# Fitting a minibinder to a DUF6876 surface

A site that mixes helices, strand edges and loops poses two chemical problems at once. Its aromatic and aliphatic side chains need nonpolar partners of matching shape, while its amides and carboxylates must keep their water or find new hydrogen bonds. Here such a site belonged to a DUF6876 domain-containing protein from Flavobacteriales, and its partner was a 64-residue minibinder. All structures and binding effects were computed, not measured.

Target sequence: MKNYMQSANDYYRHFIQPRDFIEFQSGFFLSEGIFRISGETQCQWLLQIICFQQKESGVQLVEFWKLKRKEGLEYQLQCKDSSGTVLFENTFISPDFLFNEITIWKIGSYLILPAEYNEFVKLIKNDTANHTFKSMDDIKTKLN

Starting binder: MKFPDFKVEGYLLKKDGKEGWYVIPVSNPEFKEYKKEVLKKAKKEKYELEIFLLTSKGDYKLLP

In silico complex, binder last:
């Protein structure tokens, strides 16, 4: 019986600074923390599924994605908006993920870890010309 | 740095109004074994099956 660690976010809580964003597919960007955790925990497939669903369902300004192991290799993937409304929910079976759960936040076109949120907000609010963070003007007031 | 080329096959199984996904990276050492198991399950249990190839660039291709 394989013994899985509980939370990828807790294990990687030291990723606080969302630096060195990496373009992933046209129009989406990963924080360095997201890039690193996906490779080290074998959940790159999850990033592809999240972005695939954006093409199917359209893009919300803020999305909270959570992957949670239900049993064995079976996972529930859920997306909620900022109001807590479930936008997506489905079951995925995958052999690769090493943890029982991971949470990824999509803010605009950027994927970040929850631990990176406070510093990410500072970067967004300090971006006076919006040259660094595209299409983020409407979100800045919500992120407060 | 750049996200490496990474391909995933997604298997969407549908039956009785319900659906679920199997996902497996093509680079997984057990890829062929998992694919065979999913195809066997879909045939044995009479699921409607769609297979997608997803790339790290966002393209997808419906596979036969």
């Amino acid at each position: 019986m394989k013994n899985y660690m509980q939370s990828a976010n807790d294990y990687y809580r030291h990723f606080i600074q969302p630096r060195d964003f990496i373009e992933f597919q046209s129009g989406f960007f990963l924080s360095e923390g997201i890039f690193r955790i996906s490779g080290e925990t074998q959940c790159q497939w999850l990033l592809q599924i999240i972005c695939f669903q954006q093409k199917e369902s359209g893009v919300q300004l803020v999305e909270f994605w959570k992957l949670k192991r239900k049993e064995g290799l079976e996972y529930q993937l859920q997306c909620k908006d900022s109001s807590g409304t479930v936008l997506f929910e489905n079951t995925f079976i995958s052999p690769d993920f090493l943890f029982n759960e991971i949470t990824i936040w999509k803010i605009g076109s950027y994927l970040i870890l929850p631990a990176e949120y406070n510093e990410f907000v500072k970067l967004i609010k300090n971006d006076t010309a919006n040259h660094t963070f595209k299409s983020m003007d409407d979100i800045k007031t919500k992120l407060n | 740095m750049k996200f490496p080329d990474f391909k995933v096959e997604g298997y969407l199984l549908k039956k009785d109004g319900k659906e679920g996904w199997y996902v497996i990276p093509v680079s997984n050492p057990e890829f062929k074994e998992y694919k065979k198991e999913v195809l066997k399950k879909a045939k044995k249990e009479k699921y409607e099956l769609e297979i997608f190839l997803l790339t790290s660039k966002g393209d997808y291709k419906l596979l036969p």

In the starting model, the binder's second strand paired with the backbone of target Thr91 and Ile93, and its N-terminal loop lay across target Phe24 and Phe35. Each mutant was made from, and compared with, the best design so far, and only improvements were carried forward.

## 1. Tyr60 to Trp

Predicted affinity for the Tyr60 to Trp mutant went down. Tyr60, in the binder's fourth strand, had rested against target Phe52, whereas the mutant could not be placed reliably. The larger indole may have fitted that space poorly.

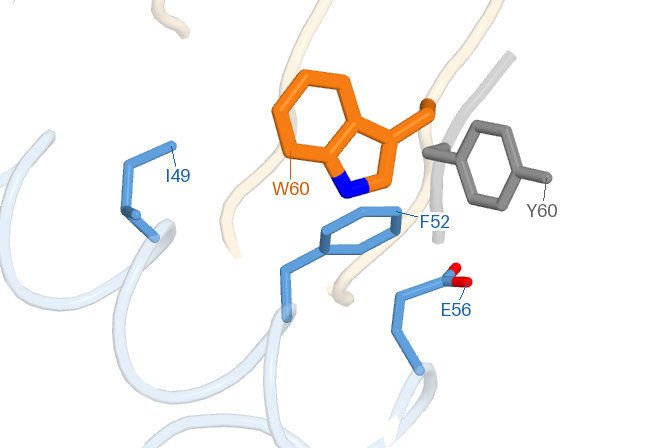
Tyr60 to Trp, with the old side chain in gray, the new one in orange, and target Ile49, Phe52 and Glu56 in blue. Dashes in these pictures mark polar contacts in a single prediction; some don't hold up in repeat predictions, and the text doesn't count them.

## 2. Leu54 to Arg

With Leu54 to Arg, predicted binding weakened. This third-strand leucine had also contacted target Phe52, and no dependable binding geometry emerged with arginine. A long, charged side chain probably suited the aromatic neighbor less well than a compact hydrocarbon.

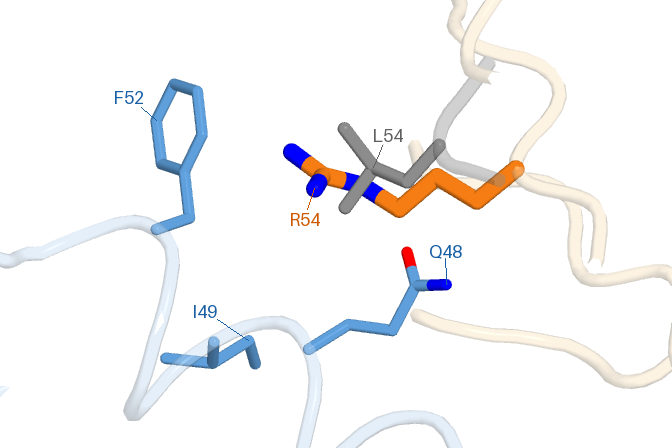
Leu54 to Arg beside target Gln48, Ile49 and Phe52.

## 3. Glu19 to Asp and Asn28 to Glu

When Glu19 to Asp and Asn28 to Glu were put into the binder, modelled affinity fell. Glu19, in the second strand, had only grazed target Asn90, while the loop residue Asn28 had hydrogen-bonded to target Asp96. The mutant's placement was uncertain. Replacing an amide with a carboxylate beside another carboxylate could cause repulsion, but neither mutation was tested alone.

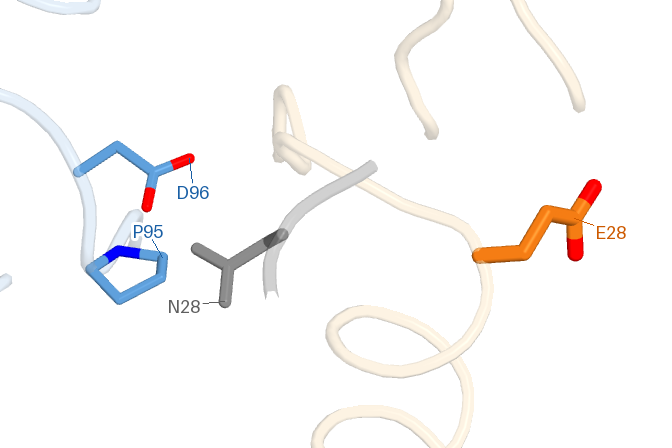
Asn28 to Glu, overlaid on the earlier design's pose, with target Pro95 and Asp96.

## 4. Ser56 to Tyr

Following Ser56 to Tyr, the complex was predicted to be less stable. The serine sat in a binder loop, just within reach of target Phe24, Gln25 and Gln48. The mutant had no well-defined bound position, perhaps because a phenol ring needed more room than the loop offered.

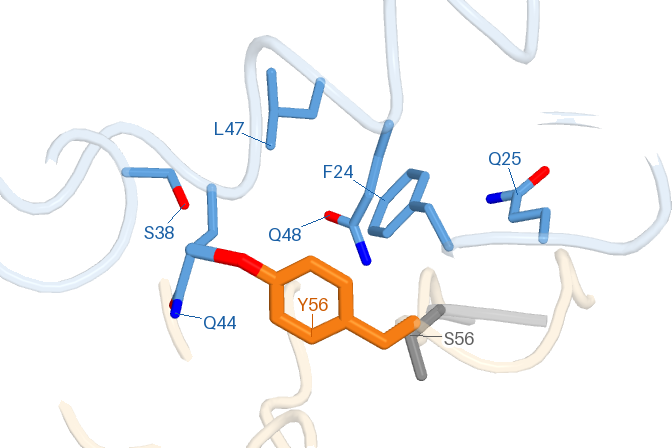
Ser56 to Tyr among target residues including Phe24, Gln25 and Gln48.

## 5. Ile24 to Val

The Ile24 to Val mutant looked like a step backward in the predictions. Ile24, in the binder's second strand, had made only glancing contact with target Pro95, yet removing a methyl group left the docking unresolved. So light a contact did not explain the loss.

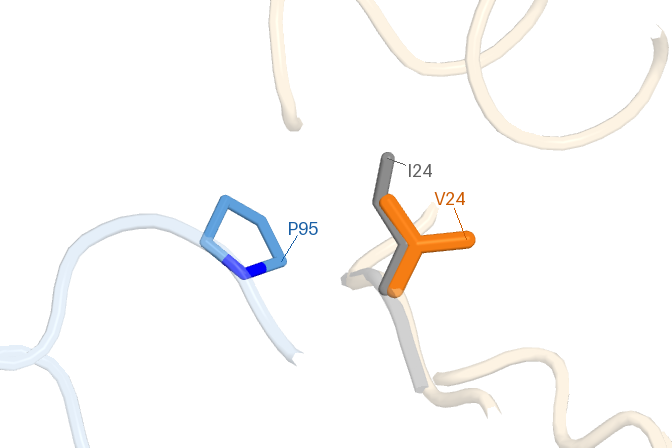
Ile24 to Val next to target Pro95.

## 6. Met1 to Gln

Consider Met1 to Gln. Relative to the best design so far, predicted affinity was greatly raised, and the mutation was kept. The binder's N-terminal methionine had lain against target Ile22 and Phe35, whereas glutamine merely brushed target Ile22 and Glu23.

Contacts also shifted elsewhere. Target Asn90 gained a hydrogen bond from binder Glu19 and contact with binder Trp21, and binder Leu54 reached target Ile49. The backbone of binder Gly58 lost its hydrogen bond to target Lys55, and binder Tyr60 left target Phe52. A polar terminus, comfortable in water, may have let the rest of the binder settle more favorably.

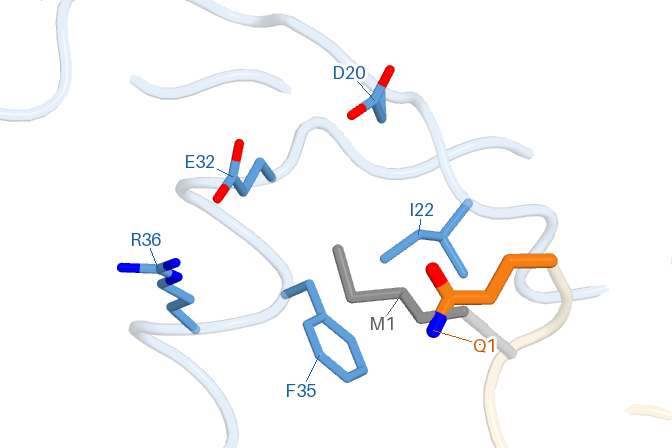
Met1 to Gln with target Asp20, Ile22, Glu32, Phe35 and Arg36.

## 7. Tyr22 to Glu

Predicted affinity for the Tyr22 to Glu mutant dropped sharply. Tyr22, in the binder's pairing strand, had covered target Ile93, and glutamate gave no trustworthy model of the complex. The loss of a broad ring over that nonpolar side chain was a plausible cause.

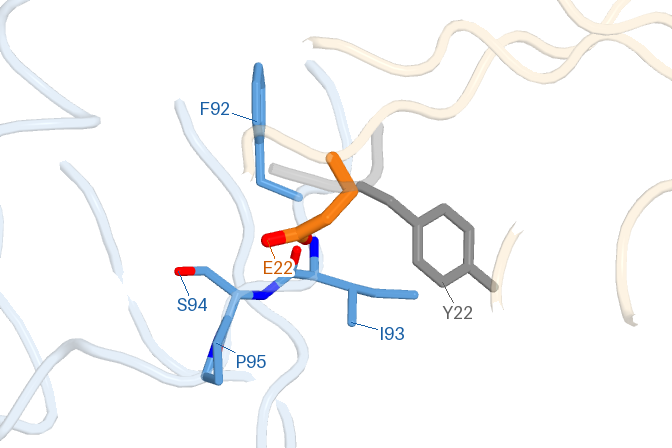
Tyr22 to Glu, superimposed on the earlier design's pose, with target Phe92, Ile93, Ser94 and Pro95.

## 8. Glu9 to Tyr and Phe52 to Tyr

With the binder mutations Glu9 to Tyr and Phe52 to Tyr, predicted binding probably went down. Position 9, in the first strand, made no lasting target contact in either form. Binder position 52, in the third strand, met the target's own Phe52 with or without the added hydroxyl. Binder Val23 lost contact with target Ile49, but the apparent decline could not be assigned to either mutation.

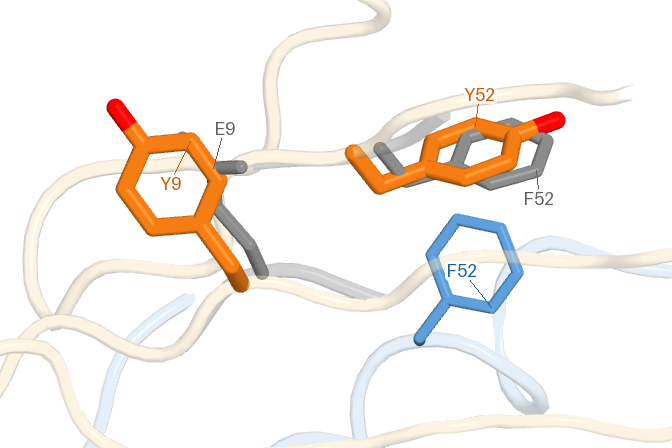
Binder mutations Phe52 to Tyr and Glu9 to Tyr, shown with target Phe52.

## 9. Tyr22 to Leu

When Tyr22 to Leu was put into the binder, computed affinity fell steeply. Tyrosine's contact with target Ile93 gave way to an uncertain arrangement. Since both leucine and glutamate fared badly, charge alone could not account for this position's sensitivity. The size or flat aromatic shape of tyrosine seemed to matter.

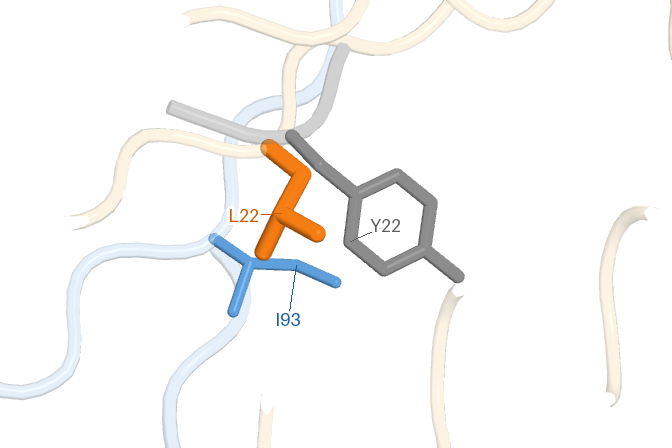
Tyr22 to Leu beside target Ile93.

## 10. Val8 to Met

Following Val8 to Met, the modelled complex was much less stable. Val8, in the binder's first strand, had sat against target Trp45, and the mutant found no convincing fit. Methionine is also nonpolar, but it is longer and more flexible, which suggested a preference for valine's compact, strand-favoring shape.

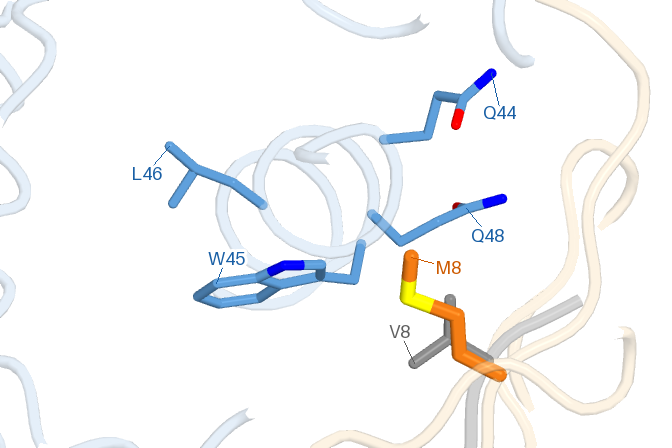
Val8 to Met, overlaid on the earlier design's pose, with target Gln44, Trp45, Leu46 and Gln48.

## 11. Val23 to Ile

As modelled, the Val23 to Ile mutant looked like a setback. Both second-strand residues contacted target Trp45, Ile49, Phe92 and Ser94 and paired with the backbone of target Ile93.

Elsewhere, binder Gln1 gained packing against target Ile22, and hydrogen bonds formed from the binder's Leu54 backbone to target Gln48 and from binder Asp59 to target Gln25. However, binder Trp21, Pro25 and Leu54 lost their respective contacts with target Asn90, Asp96 and Phe52. The extra methyl group may have nudged the binder away from a pocket that was already full.

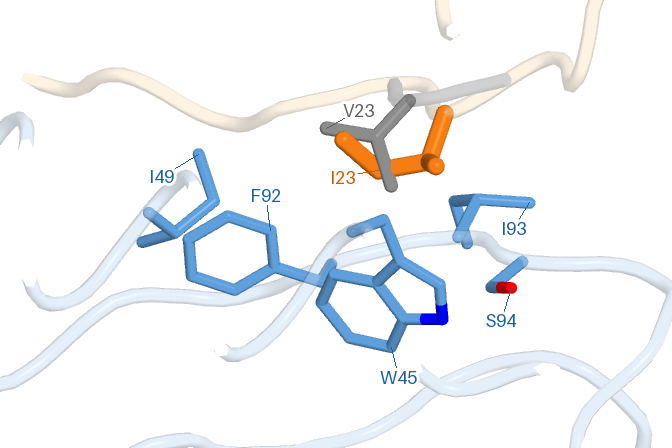
Val23 to Ile among target Trp45, Ile49, Phe92, Ile93 and Ser94.

## 12. Gln1 to His and Leu54 to Asp

Consider Gln1 to His together with Leu54 to Asp. Relative to the best design so far, predicted affinity was greatly lowered. Binder Gln1 had only skimmed target Ile22 and Glu23, while Leu54 had nestled against target Gln48, Ile49 and Phe52. The mutant's contacts could not be established. A carboxylate on that largely nonpolar patch was the likelier problem, in keeping with the arginine result, although histidine may have contributed.

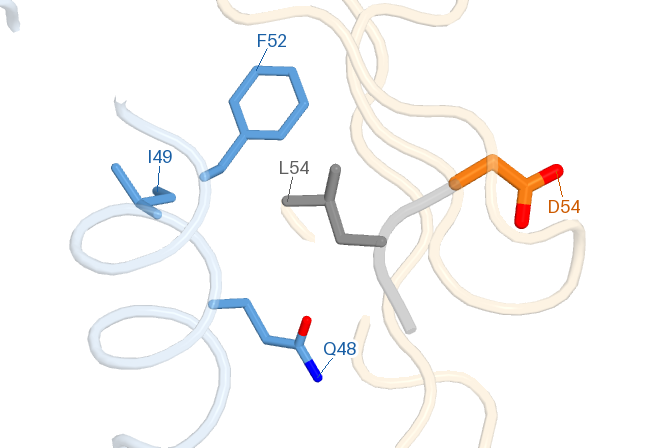
Leu54 to Asp with target Gln48, Ile49 and Phe52.

## 13. Phe3 to Asn

Predicted affinity for the Phe3 to Asn mutant went far down. From the binder's N-terminal loop, Phe3 had contacted target Phe24, Leu30, Phe35 and Gln44 and shared a backbone hydrogen bond with target Glu23. Asparagine yielded no reliable complex, presumably because a small polar amide could not replace a ring in that hydrophobic cluster.

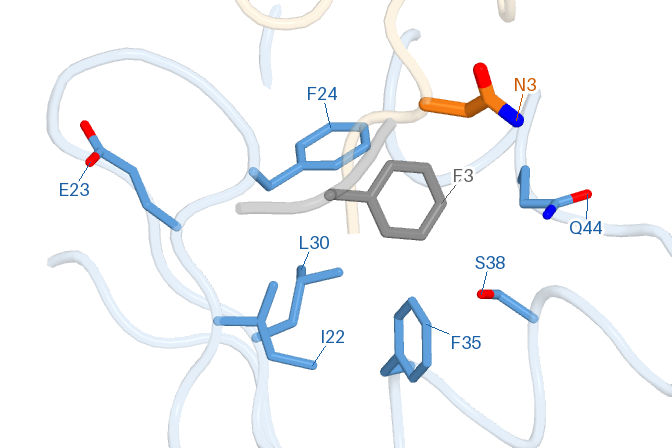
Phe3 to Asn, superimposed on the earlier design's pose, with target residues including Phe24, Leu30, Phe35 and Gln44.

## 14. Val8 to Lys

With Val8 to Lys, predicted binding weakened severely. Valine had met target Trp45, and although lysine can interact favorably with an indole ring, no clear binding mode emerged. Lysine and methionine are both long and unbranched, so shape again offered a common explanation.

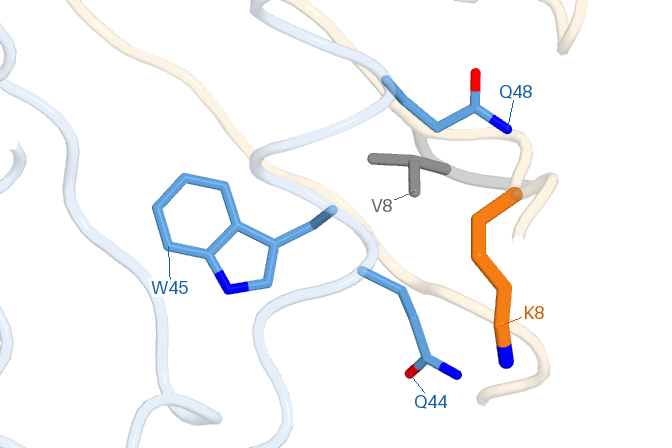
Val8 to Lys, overlaid on the earlier design's pose, with target Gln44, Trp45 and Gln48.

## 15. Pro25 to Asp

When Pro25 to Asp was introduced, expected affinity fell a long way. Pro25, in the binder's second strand, had leaned on target Asp96, and the mutant could not be positioned with any certainty. Aspartate may have repelled that carboxylate, and it also removed proline's restraint on the backbone.

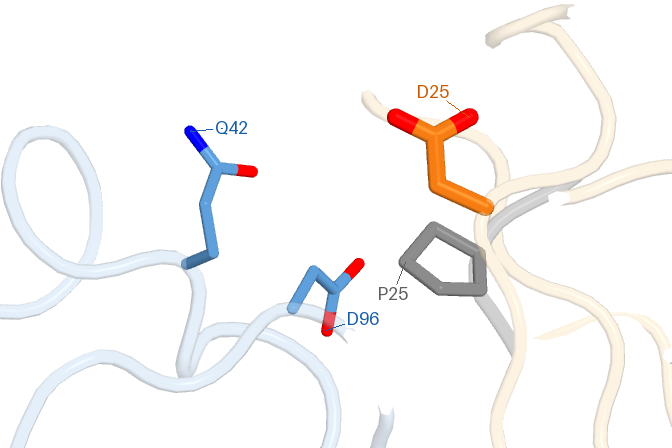
Pro25 to Asp with target Gln42 and Asp96.

## 16. Trp21 to Leu

Following Trp21 to Leu, the complex was computed to be far less stable. Binder Trp21 had spanned target Phe52, Asn90 and Phe92 while its backbone paired with target Thr91 and Ile93. The mutant's interface was unresolved. Leucine offers the same backbone groups, so the missing indole surface was the probable cause.

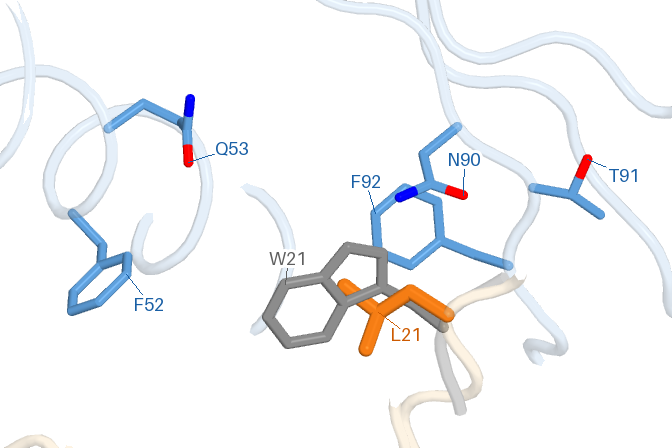
Trp21 to Leu among target Phe52, Gln53, Asn90, Thr91 and Phe92.

## 17. Gly20 to Ile

The Gly20 to Ile mutant looked like an improvement in the predictions and became the best design so far. In the binder's second strand, glycine had lightly touched target Asn90 and Thr91, and isoleucine made similarly faint contact with target Thr91 and Ile93.

Binder Phe6 gained contact with target Phe24 but lost its backbone hydrogen bond to target Gln48, while binder Trp21 and Val23 drew away from target Phe52 and Ile49, respectively. These exchanges did not clearly explain the gain. Replacing flexible glycine with a β-branched residue may have steadied the pairing strand.

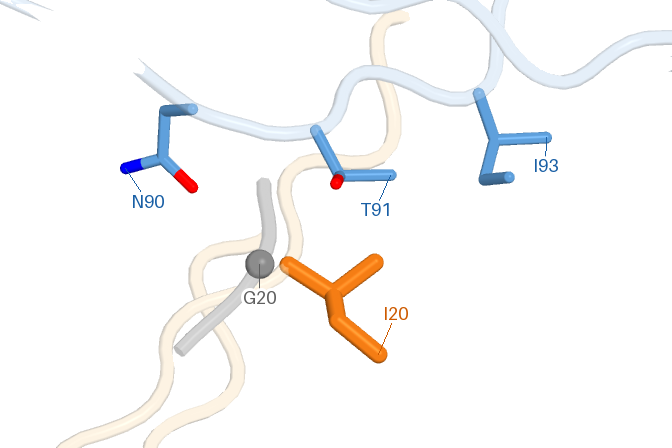
Gly20 to Ile alongside target Asn90, Thr91 and Ile93.

## 18. Tyr34 to Phe and Asp59 to Met

Consider Tyr34 to Phe with Asp59 to Met. Relative to the best design so far, predicted affinity was raised, and both were kept. In the binder's helix, Phe34 retained tyrosine's contact with target Pro95 and added target Leu73. In the fourth strand, Asp59 had hydrogen-bonded to target Gln48 and touched target Phe52, whereas methionine lay along target Gln48, Ile49 and Phe52.

Binder Ile20 also closed onto target Ile93, and binder Phe31 onto target Pro95 and Asp96, although binder Asn28 lost its hydrogen bond to that aspartate. Better nonpolar coverage plausibly outweighed the lost hydrogen bonds, but neither mutation could be credited alone.

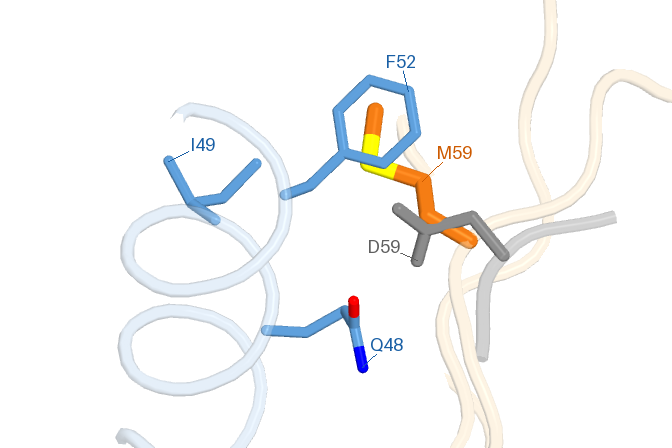
Asp59 to Met beside target Gln48, Ile49 and Phe52.

## What this target wants from a binder

The best design overall combined Met1 to Gln, Gly20 to Ile, Tyr34 to Phe and Asp59 to Met. It was predicted to bind far better than the start, with a confidently modelled interface.

Final binder: QKFPDFKVEGYLLKKDGKEIWYVIPVSNPEFKEFKKEVLKKAKKEKYELEIFLLTSKGMYKLLP

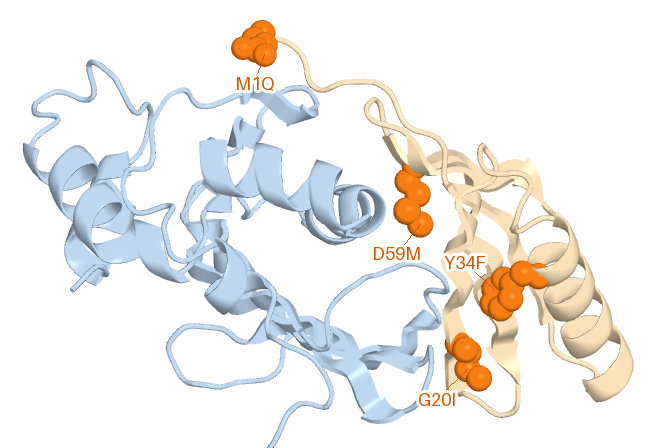
The final complex, with the target in pale blue, the binder in pale orange and side chains that differ from the start as orange spheres.

The predictions favored a binder strand paired with target Thr91 and Ile93. Along it, they preferred isoleucine to glycine at position 20, large aromatics at Trp21 and Tyr22, a compact Val23 against target Trp45, and Pro25 beside target Asp96.

Around that strand, they favored binder Phe3 in the cluster of target Phe24, Leu30 and Phe35, a short, branched Val8 on target Trp45, and nonpolar Leu54 near target Ile49. Binder Phe34 and Met59 were favored as a pair, and glutamine was strongly preferred to methionine at the N-terminus.

The predictions argued against charge at binder position 54, long side chains at 8, loss of the rings at 3, 21 and 22, and probably carboxylates facing target Asp96. The larger side chains tried at binder positions 23, 56 and 60 also fared worse, suggesting that nonpolar surface helped only where its shape fitted.